The target was a PH domain-containing protein from Erwiniaceae.

Target sequence: MRKRIPVSSVPDEENESEWISLIQRIIPKIETELTGSLLWYSQNAQYVPGSVKIISVEQTEPSGYKMTYSFCWNVFNACLDIDADETTIQSVNFESRPDALIFDFIDTERAAAADEL

Starting antibody Fv (H: marks heavy-chain and L: light-chain residues, numbered sequentially along each chain): VH: QVQLVESGGGVVRPGRSLRLSCAASGFTLHGKLMNWVRQAPGKGLEWVAYILNPEFDIYYRDSVKGRFTISRDDSKNTLYLQMNSLRTEDTAVYYCARMILPVYNGGRLEVNDDVWGLGTTVTVSS VL: DIVMTQSPLSLSVTPGEPASISCRSSQSLLDIIGLNYLDWYLQKPGHSPQLLIYLASSRASGVPDRFSGSGSGTEYTLKISRVEAEDVGVYYCMQSKKPPYTFGQGTKLEIK

Folding the sequences together gives this model.
């Protein structure tokens, strides 16, 4: 799924700290997509709000970037005595435009047909 | 060739300071999980600290917290360990290591190779 | 802190015979995505540590296929199908699930 996020300007290609600063301001708009992979693993998994942290932003091609990030989540299962936070590290590709960033998010739709057997 | 080279070890008295350096070549430190691991004479491996993002992904073992500071200088491609208030139990060979970092991108797991330096010796004695 | 316990602490093996090393963690190293954050290292005499197995069962680059890892949760095993003279050294398991990262005590492997 491609998602377009409007921005007023983009940093110079080599200025990672400005890229990280810009994307940190955008995180509230894309937090659901950044953490959507949890739906694949367990409905008992709960994302810890505000826990997305940017590890790096690397240029992979002209106007193309890969952001590596982490987030926290927890699982509660009283029958198995499970109550612990976990951290996951993921990356997402995005493209820059003069007035927008275009994120290429994974499709969170389950391949449920195989699981229903 | 991917390489890590430590320096700055030596013999010092308790309460003094040393700064270890780890120069990286063949790869950039940026975005890598960089660690210090130490080994006291005749003992096992002991993790000391890591840095991933310098703003918030810095962790230390409890026995060095408040005394040691891990940092990196991306312009010099060099990792540092500032060791203050040294104690005799800090005596060890100190290794610089890039450890593996599992990352999912679009459901595909990507994992880097590890890299270790040869170590630098720190001796704290009166 | 997650405590890592290895057994045996010392192992003497005839060349060509198999060897097995166990590692137990005080907490589960399995995450909900299905990764086990347990790595195996070998430190040969006079050398730096080298990664053998990562995420419980994946061989690091250049590691011979006679090395294999298995296990999940709190119990892990490193196996060497046919021990060679070059396999001498100290084997460590390490958890990378959460800081502080912790090593087992080490298992010294010697040739009979």

All structures here were generated by a model, and their effects on binding were predicted rather than measured.

## Mutant 1: L:I33->V

L:I33->V, in CDR-L1, was flagged as making little difference to predicted affinity. Isoleucine had rested against the target's Y41 and W73, while the shorter valine reached only Y41. Hydrogen bonds from H:N53 to target I55 and from L:I32 to target E86 also disappeared, at no apparent cost. The starting design was kept.

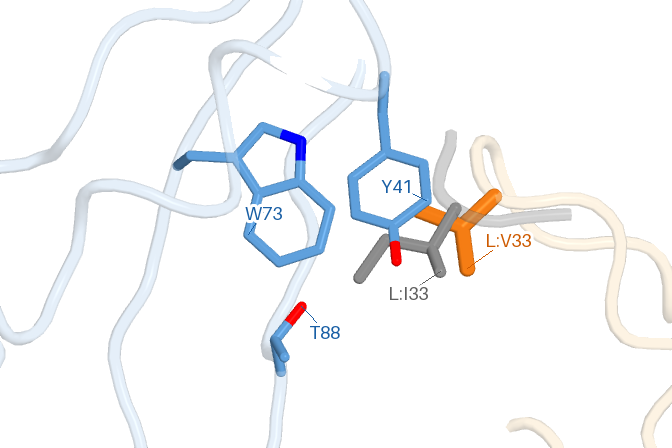
L:I33->V beside target Y41, W73 and T88, with the old side chain in gray, the new one in orange and target residues in blue. Only one of the repeated predictions is pictured each time, with dashes for its possible hydrogen bonds; only those that persist from model to model count as bonds in the text.

## Mutant 2: H:G31->F

Relative to the starting design, H:G31->F was predicted to harm binding and was dropped. This CDR-H1 glycine had only grazed target S56. Phenylalanine pressed against E16 and S56, but H:H30 lost its own contact with S56, H:V103 left target T68, and L:I32 lost its hydrogen bond to target E86. The ring may have crowded the interface.

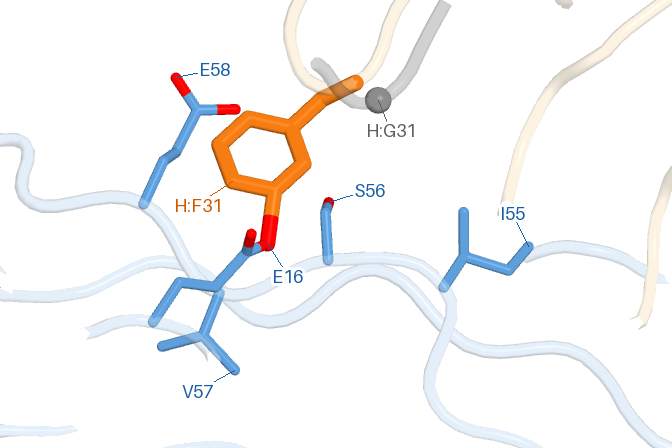
H:G31->F near target E16 and I55 through E58.

## Mutant 3: L:L30->Y

Computed binding came out flat for L:L30->Y. Neither side chain at this CDR-L1 position made a lasting contact with the target. Changes elsewhere, including the loss of a backbone hydrogen bond between H:Y104 and target I89, had no net effect.

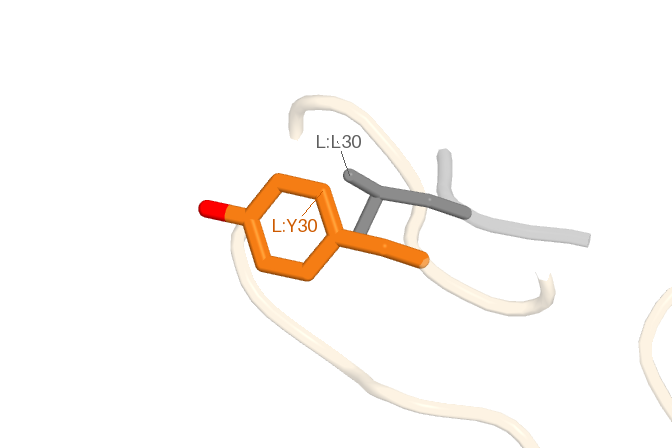
L:L30->Y, with no target residue close enough to show.

## Mutant 4: L:D31->Y

L:D31->Y was binding-neutral in the model. The CDR-L1 aspartate had sat near another negative charge, target E86, and tyrosine lay against that glutamate instead. Removing a repulsion often helps, so this one was perhaps mild.

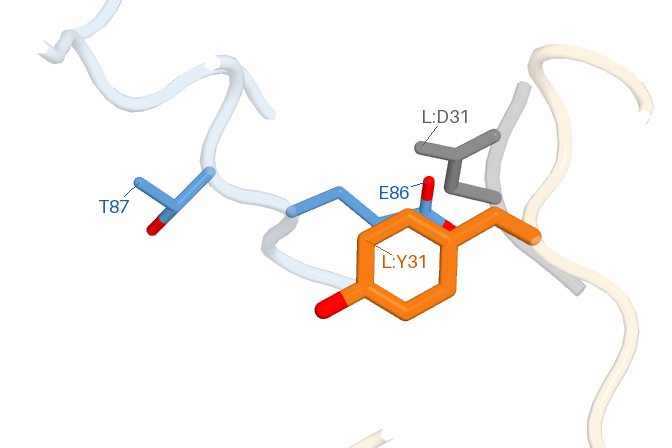
L:D31->Y beside target E86 and T87.

## Mutant 5: H:F56->V

The prediction for H:F56->V suggested unchanged affinity. In CDR-H2, phenylalanine had covered the target's strand residues K53 and I54. Valine touched only K53, which suggested that the ring's extra reach contributed little.

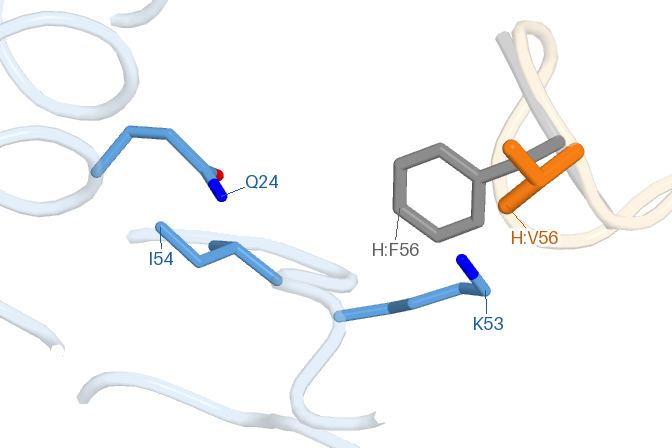
H:F56->V near target Q24, K53 and I54.

## Mutant 6: H:F56->A and L:I33->L

Together, H:F56->A and L:I33->L were predicted to be neutral for binding, leaving the start as the best design so far. Alanine kept contact with target K53 but lost I54, while leucine kept target Y41 but lost W73. H:N53 also lost its hydrogen bond to target I55. A flat result for a pair can hide opposing effects.

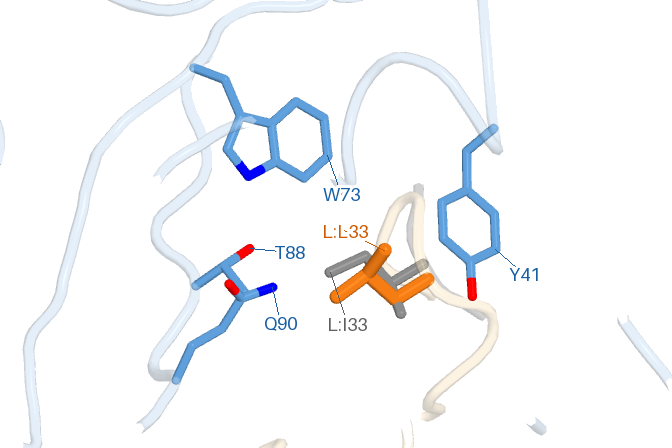
The L:I33->L mutation of this pair, with target Y41, W73, T88 and Q90.

## Mutant 7: H:P102->T

Against the starting design, H:P102->T left computed binding level. Proline and threonine alike only brushed target I89, and the hydrogen bond from H:N53 to target I55 again went missing. CDR-H3 apparently did not depend on proline's rigidity here.

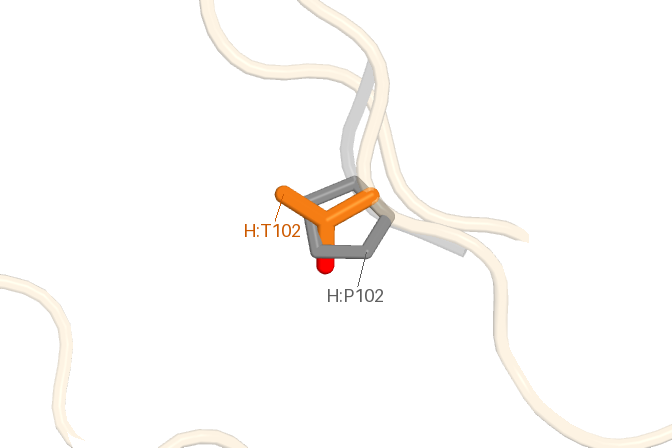
H:P102->T, with no target residue near enough to be drawn.

## Mutant 8: L:I33->L

On its own, L:I33->L was a predicted gain for binding and was carried forward. Leucine stayed against the target's helical Y41 and traded W73 for T88. It branches farther from the backbone than isoleucine or valine, which may have suited this patch. Alongside H:F56->A, it had shown neither the T88 contact nor a benefit.

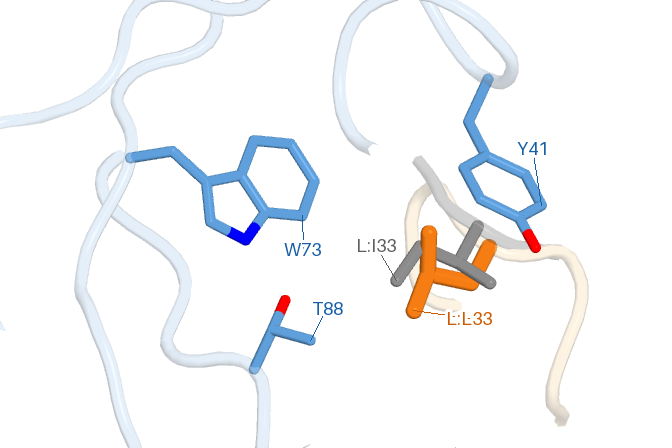
L:I33->L among target Y41, W73 and T88.

## Mutant 9: H:N105->H

The model flagged H:N105->H, in CDR-H3, as a possible affinity gain, and it joined the best design so far. Asparagine had hydrogen-bonded to target S91 and N93. Histidine gave up N93 but bonded to both the side chain and backbone of S91 and leaned on V92. A ring that can pack as well as hydrogen-bond plausibly suited this strand.

Elsewhere, H:Y104 met target T88 and H:H30 bonded to the backbone of target V57. Against that, L:K97 lost a salt bridge with target E86, and H:D74 approached the like-charged target E16.

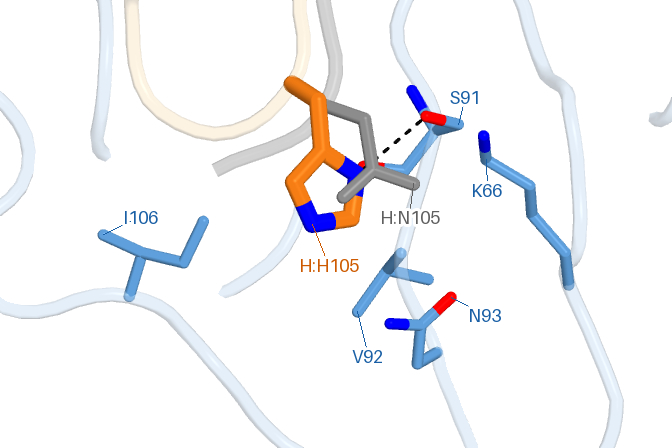
H:N105->H with target K66, S91, V92, N93 and I106.

## Mutant 10: H:V103->L

Relative to the best design so far, H:V103->L was predicted to weaken binding. This CDR-H3 valine had nestled among target T68, I89, Q90 and S91, whereas leucine touched only I89. The site seemed to fit a compact, beta-branched side chain, and contacts gained by H:N53 and H:H105 did not compensate.

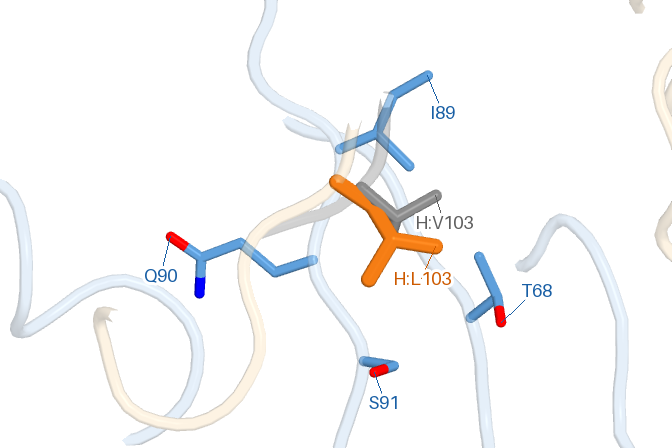
H:V103->L against target T68, I89, Q90 and S91.

## Mutant 11: L:G34->H

The computed binding outcome for L:G34->H was flat, so glycine stayed. Neither residue at this CDR-L1 position engaged the target steadily. L:L33 picked up target L38 and L:K97 regained its salt bridge with target E86, while H:H30 lost its bond to target V57.

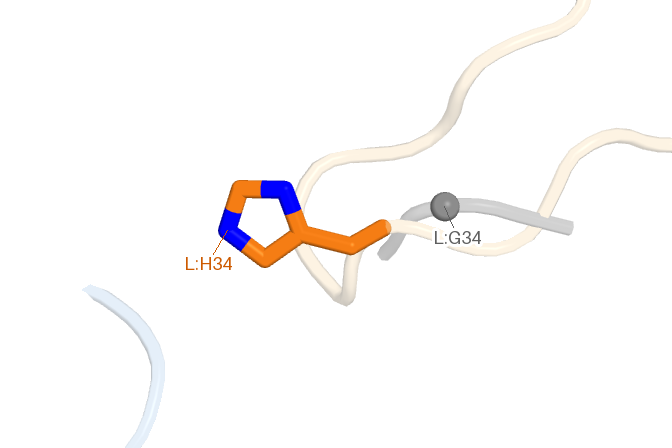
L:G34->H, with no target residue close enough to appear.

## Mutant 12: H:Y104->P and H:H105->N

H:Y104->P with H:H105->N was a predicted loss for binding. Tyrosine had touched target T88 and paired its backbone with those of I89 and S91. Proline, which has no backbone NH to donate, kept only the S91 bond, and nearby H:L101 slipped off I89. Asparagine returned to target S91 and N93, giving up V92. Since that reversal undid an earlier gain, proline's share of the loss was unclear.

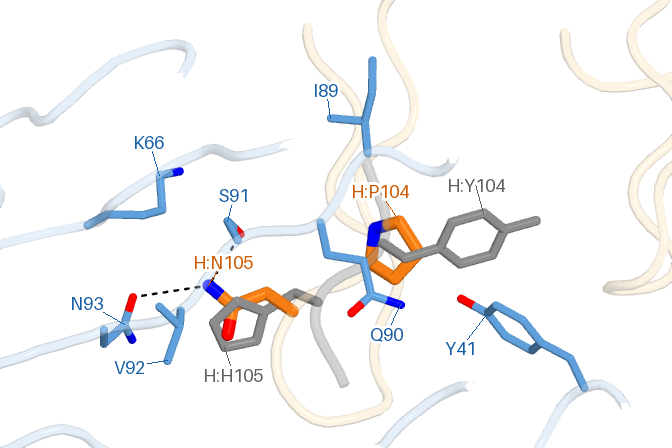
H:Y104->P and H:H105->N along target I89 through N93.

## Mutant 13: H:V103->W and H:H105->Q

The prediction for H:V103->W with H:H105->Q pointed to an affinity loss. Tryptophan touched target I89 and hydrogen-bonded to S91, but lacked valine's contacts with T68 and Q90. Glutamine bonded to target S91 and N93, losing histidine's hold on V92 and the S91 backbone. A salt bridge from H:E110 to target K66 also broke. Either mutation could have contributed.

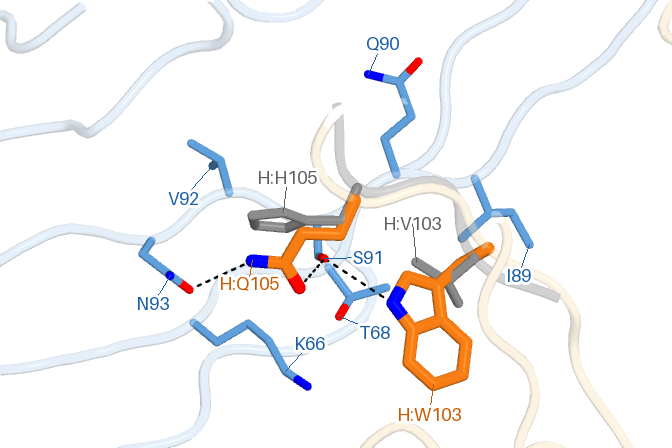
H:V103->W and H:H105->Q with target K66, T68 and I89 through N93.

## Mutant 14: H:H30->S and L:K97->R

Combined, H:H30->S and L:K97->R were predicted to benefit binding, and both were kept. In CDR-H1, serine preserved histidine's hydrogen bond to target E16 while shedding its packing against E16 and S56 and its bond to V57. In CDR-L3, lysine had lacked a steady partner, whereas arginine formed a salt bridge with target E86. Arginine's reach may have helped, as may serine's small size, but neither was tried alone.

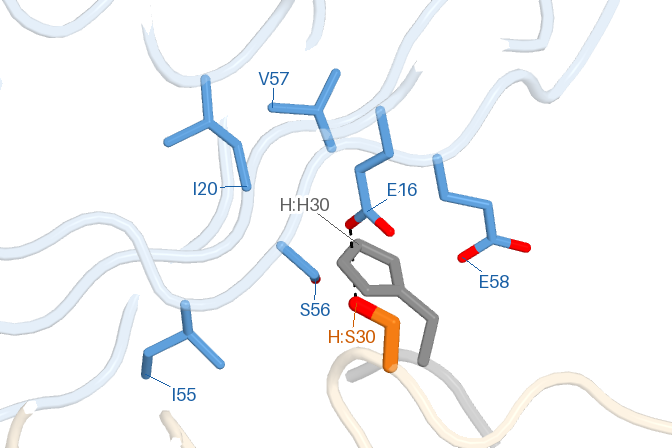
The H:H30->S mutation of this pair, near target E16, I20 and I55 through E58.

## Mutant 15: H:L101->M

Compared with the best design so far, H:L101->M gave similar computed binding, and leucine stayed. Both side chains lay against target I89, so this CDR-H3 contact seemed to accept either hydrophobic shape.

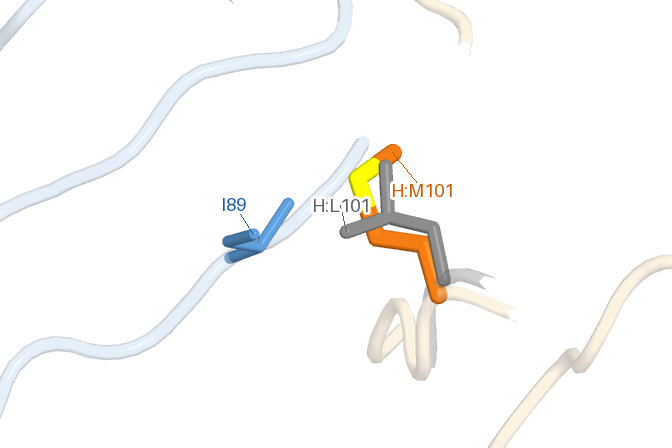
H:L101->M beside target I89.

## Mutant 16: H:G107->L

H:G107->L was neutral for predicted binding and was not kept. The CDR-H3 glycine had no consistent target contact, while leucine reached the target's W40 and Y41. The contacts did not explain why this added packing brought no gain.

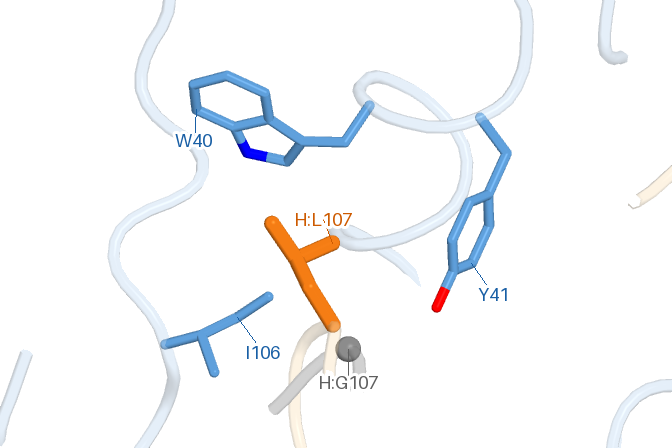
H:G107->L near target W40, Y41 and I106.

## Mutant 17: H:V103->F and H:G107->V

H:V103->F with H:G107->V was flagged for a large loss in predicted affinity. The model could not place this antibody reliably, so no new contacts could be read. Trouble fitting phenylalanine into valine's site would agree with the leucine and tryptophan results, though replacing the flexible glycine with valine might also have strained the loop.

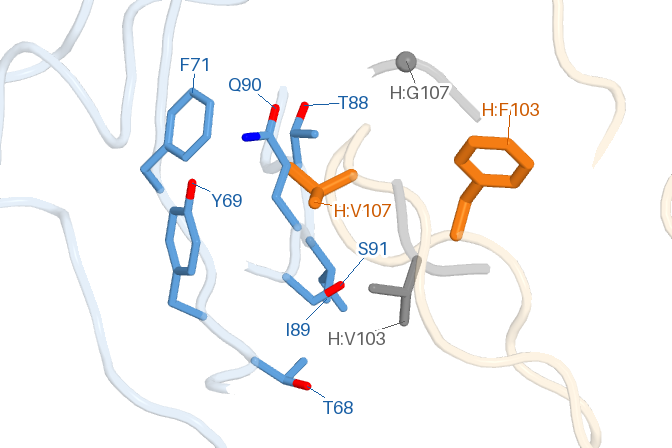
H:V103->F and H:G107->V laid onto the earlier design's pose, with target T68, Y69, F71 and T88 through S91.

## The final design

Mutant 14 was the best overall, with far better predicted binding than the start and a confidently modelled interface. It carried L:I33->L, H:N105->H, H:H30->S and L:K97->R.

Final sequence: VH: QVQLVESGGGVVRPGRSLRLSCAASGFTLSGKLMNWVRQAPGKGLEWVAYILNPEFDIYYRDSVKGRFTISRDDSKNTLYLQMNSLRTEDTAVYYCARMILPVYHGGRLEVNDDVWGLGTTVTVSS VL: DIVMTQSPLSLSVTPGEPASISCRSSQSLLDILGLNYLDWYLQKPGHSPQLLIYLASSRASGVPDRFSGSGSGTEYTLKISRVEAEDVGVYYCMQSRKPPYTFGQGTKLEIK

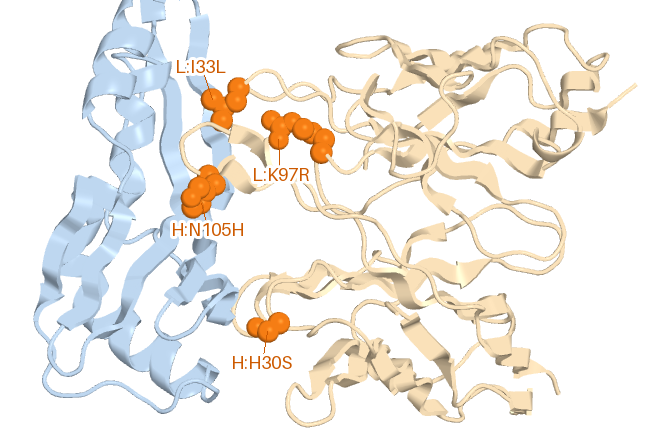
The whole final complex, with the target in pale blue, the antibody in pale orange and side chains that differ from the start as orange spheres.

## What this target wanted

The predictions favored a close fit between CDR-H3 and the target strand from T88 to V92. That meant a compact valine at H:103, backbone pairing from H:Y104, and histidine rather than asparagine at H:105. Either leucine or methionine at H:101 could cover target I89.

Around that core, they favored hydrophobic CDR-L1 side chains, with L:I32 on target W73 and V75 and leucine at L:33 against target Y41. A small hydrogen-bonding serine at H:30, facing target E16, was favored together with arginine at L:97, facing target E86. H:L52 and H:N53 held target I55 and I54 but were never varied, while H:56 tolerated a smaller side chain.

The predictions argued against anything larger than valine at H:103, a bulky ring at H:31, and proline at H:104 combined with asparagine at H:105. Extra packing at L:31 or H:107 offered no expected benefit.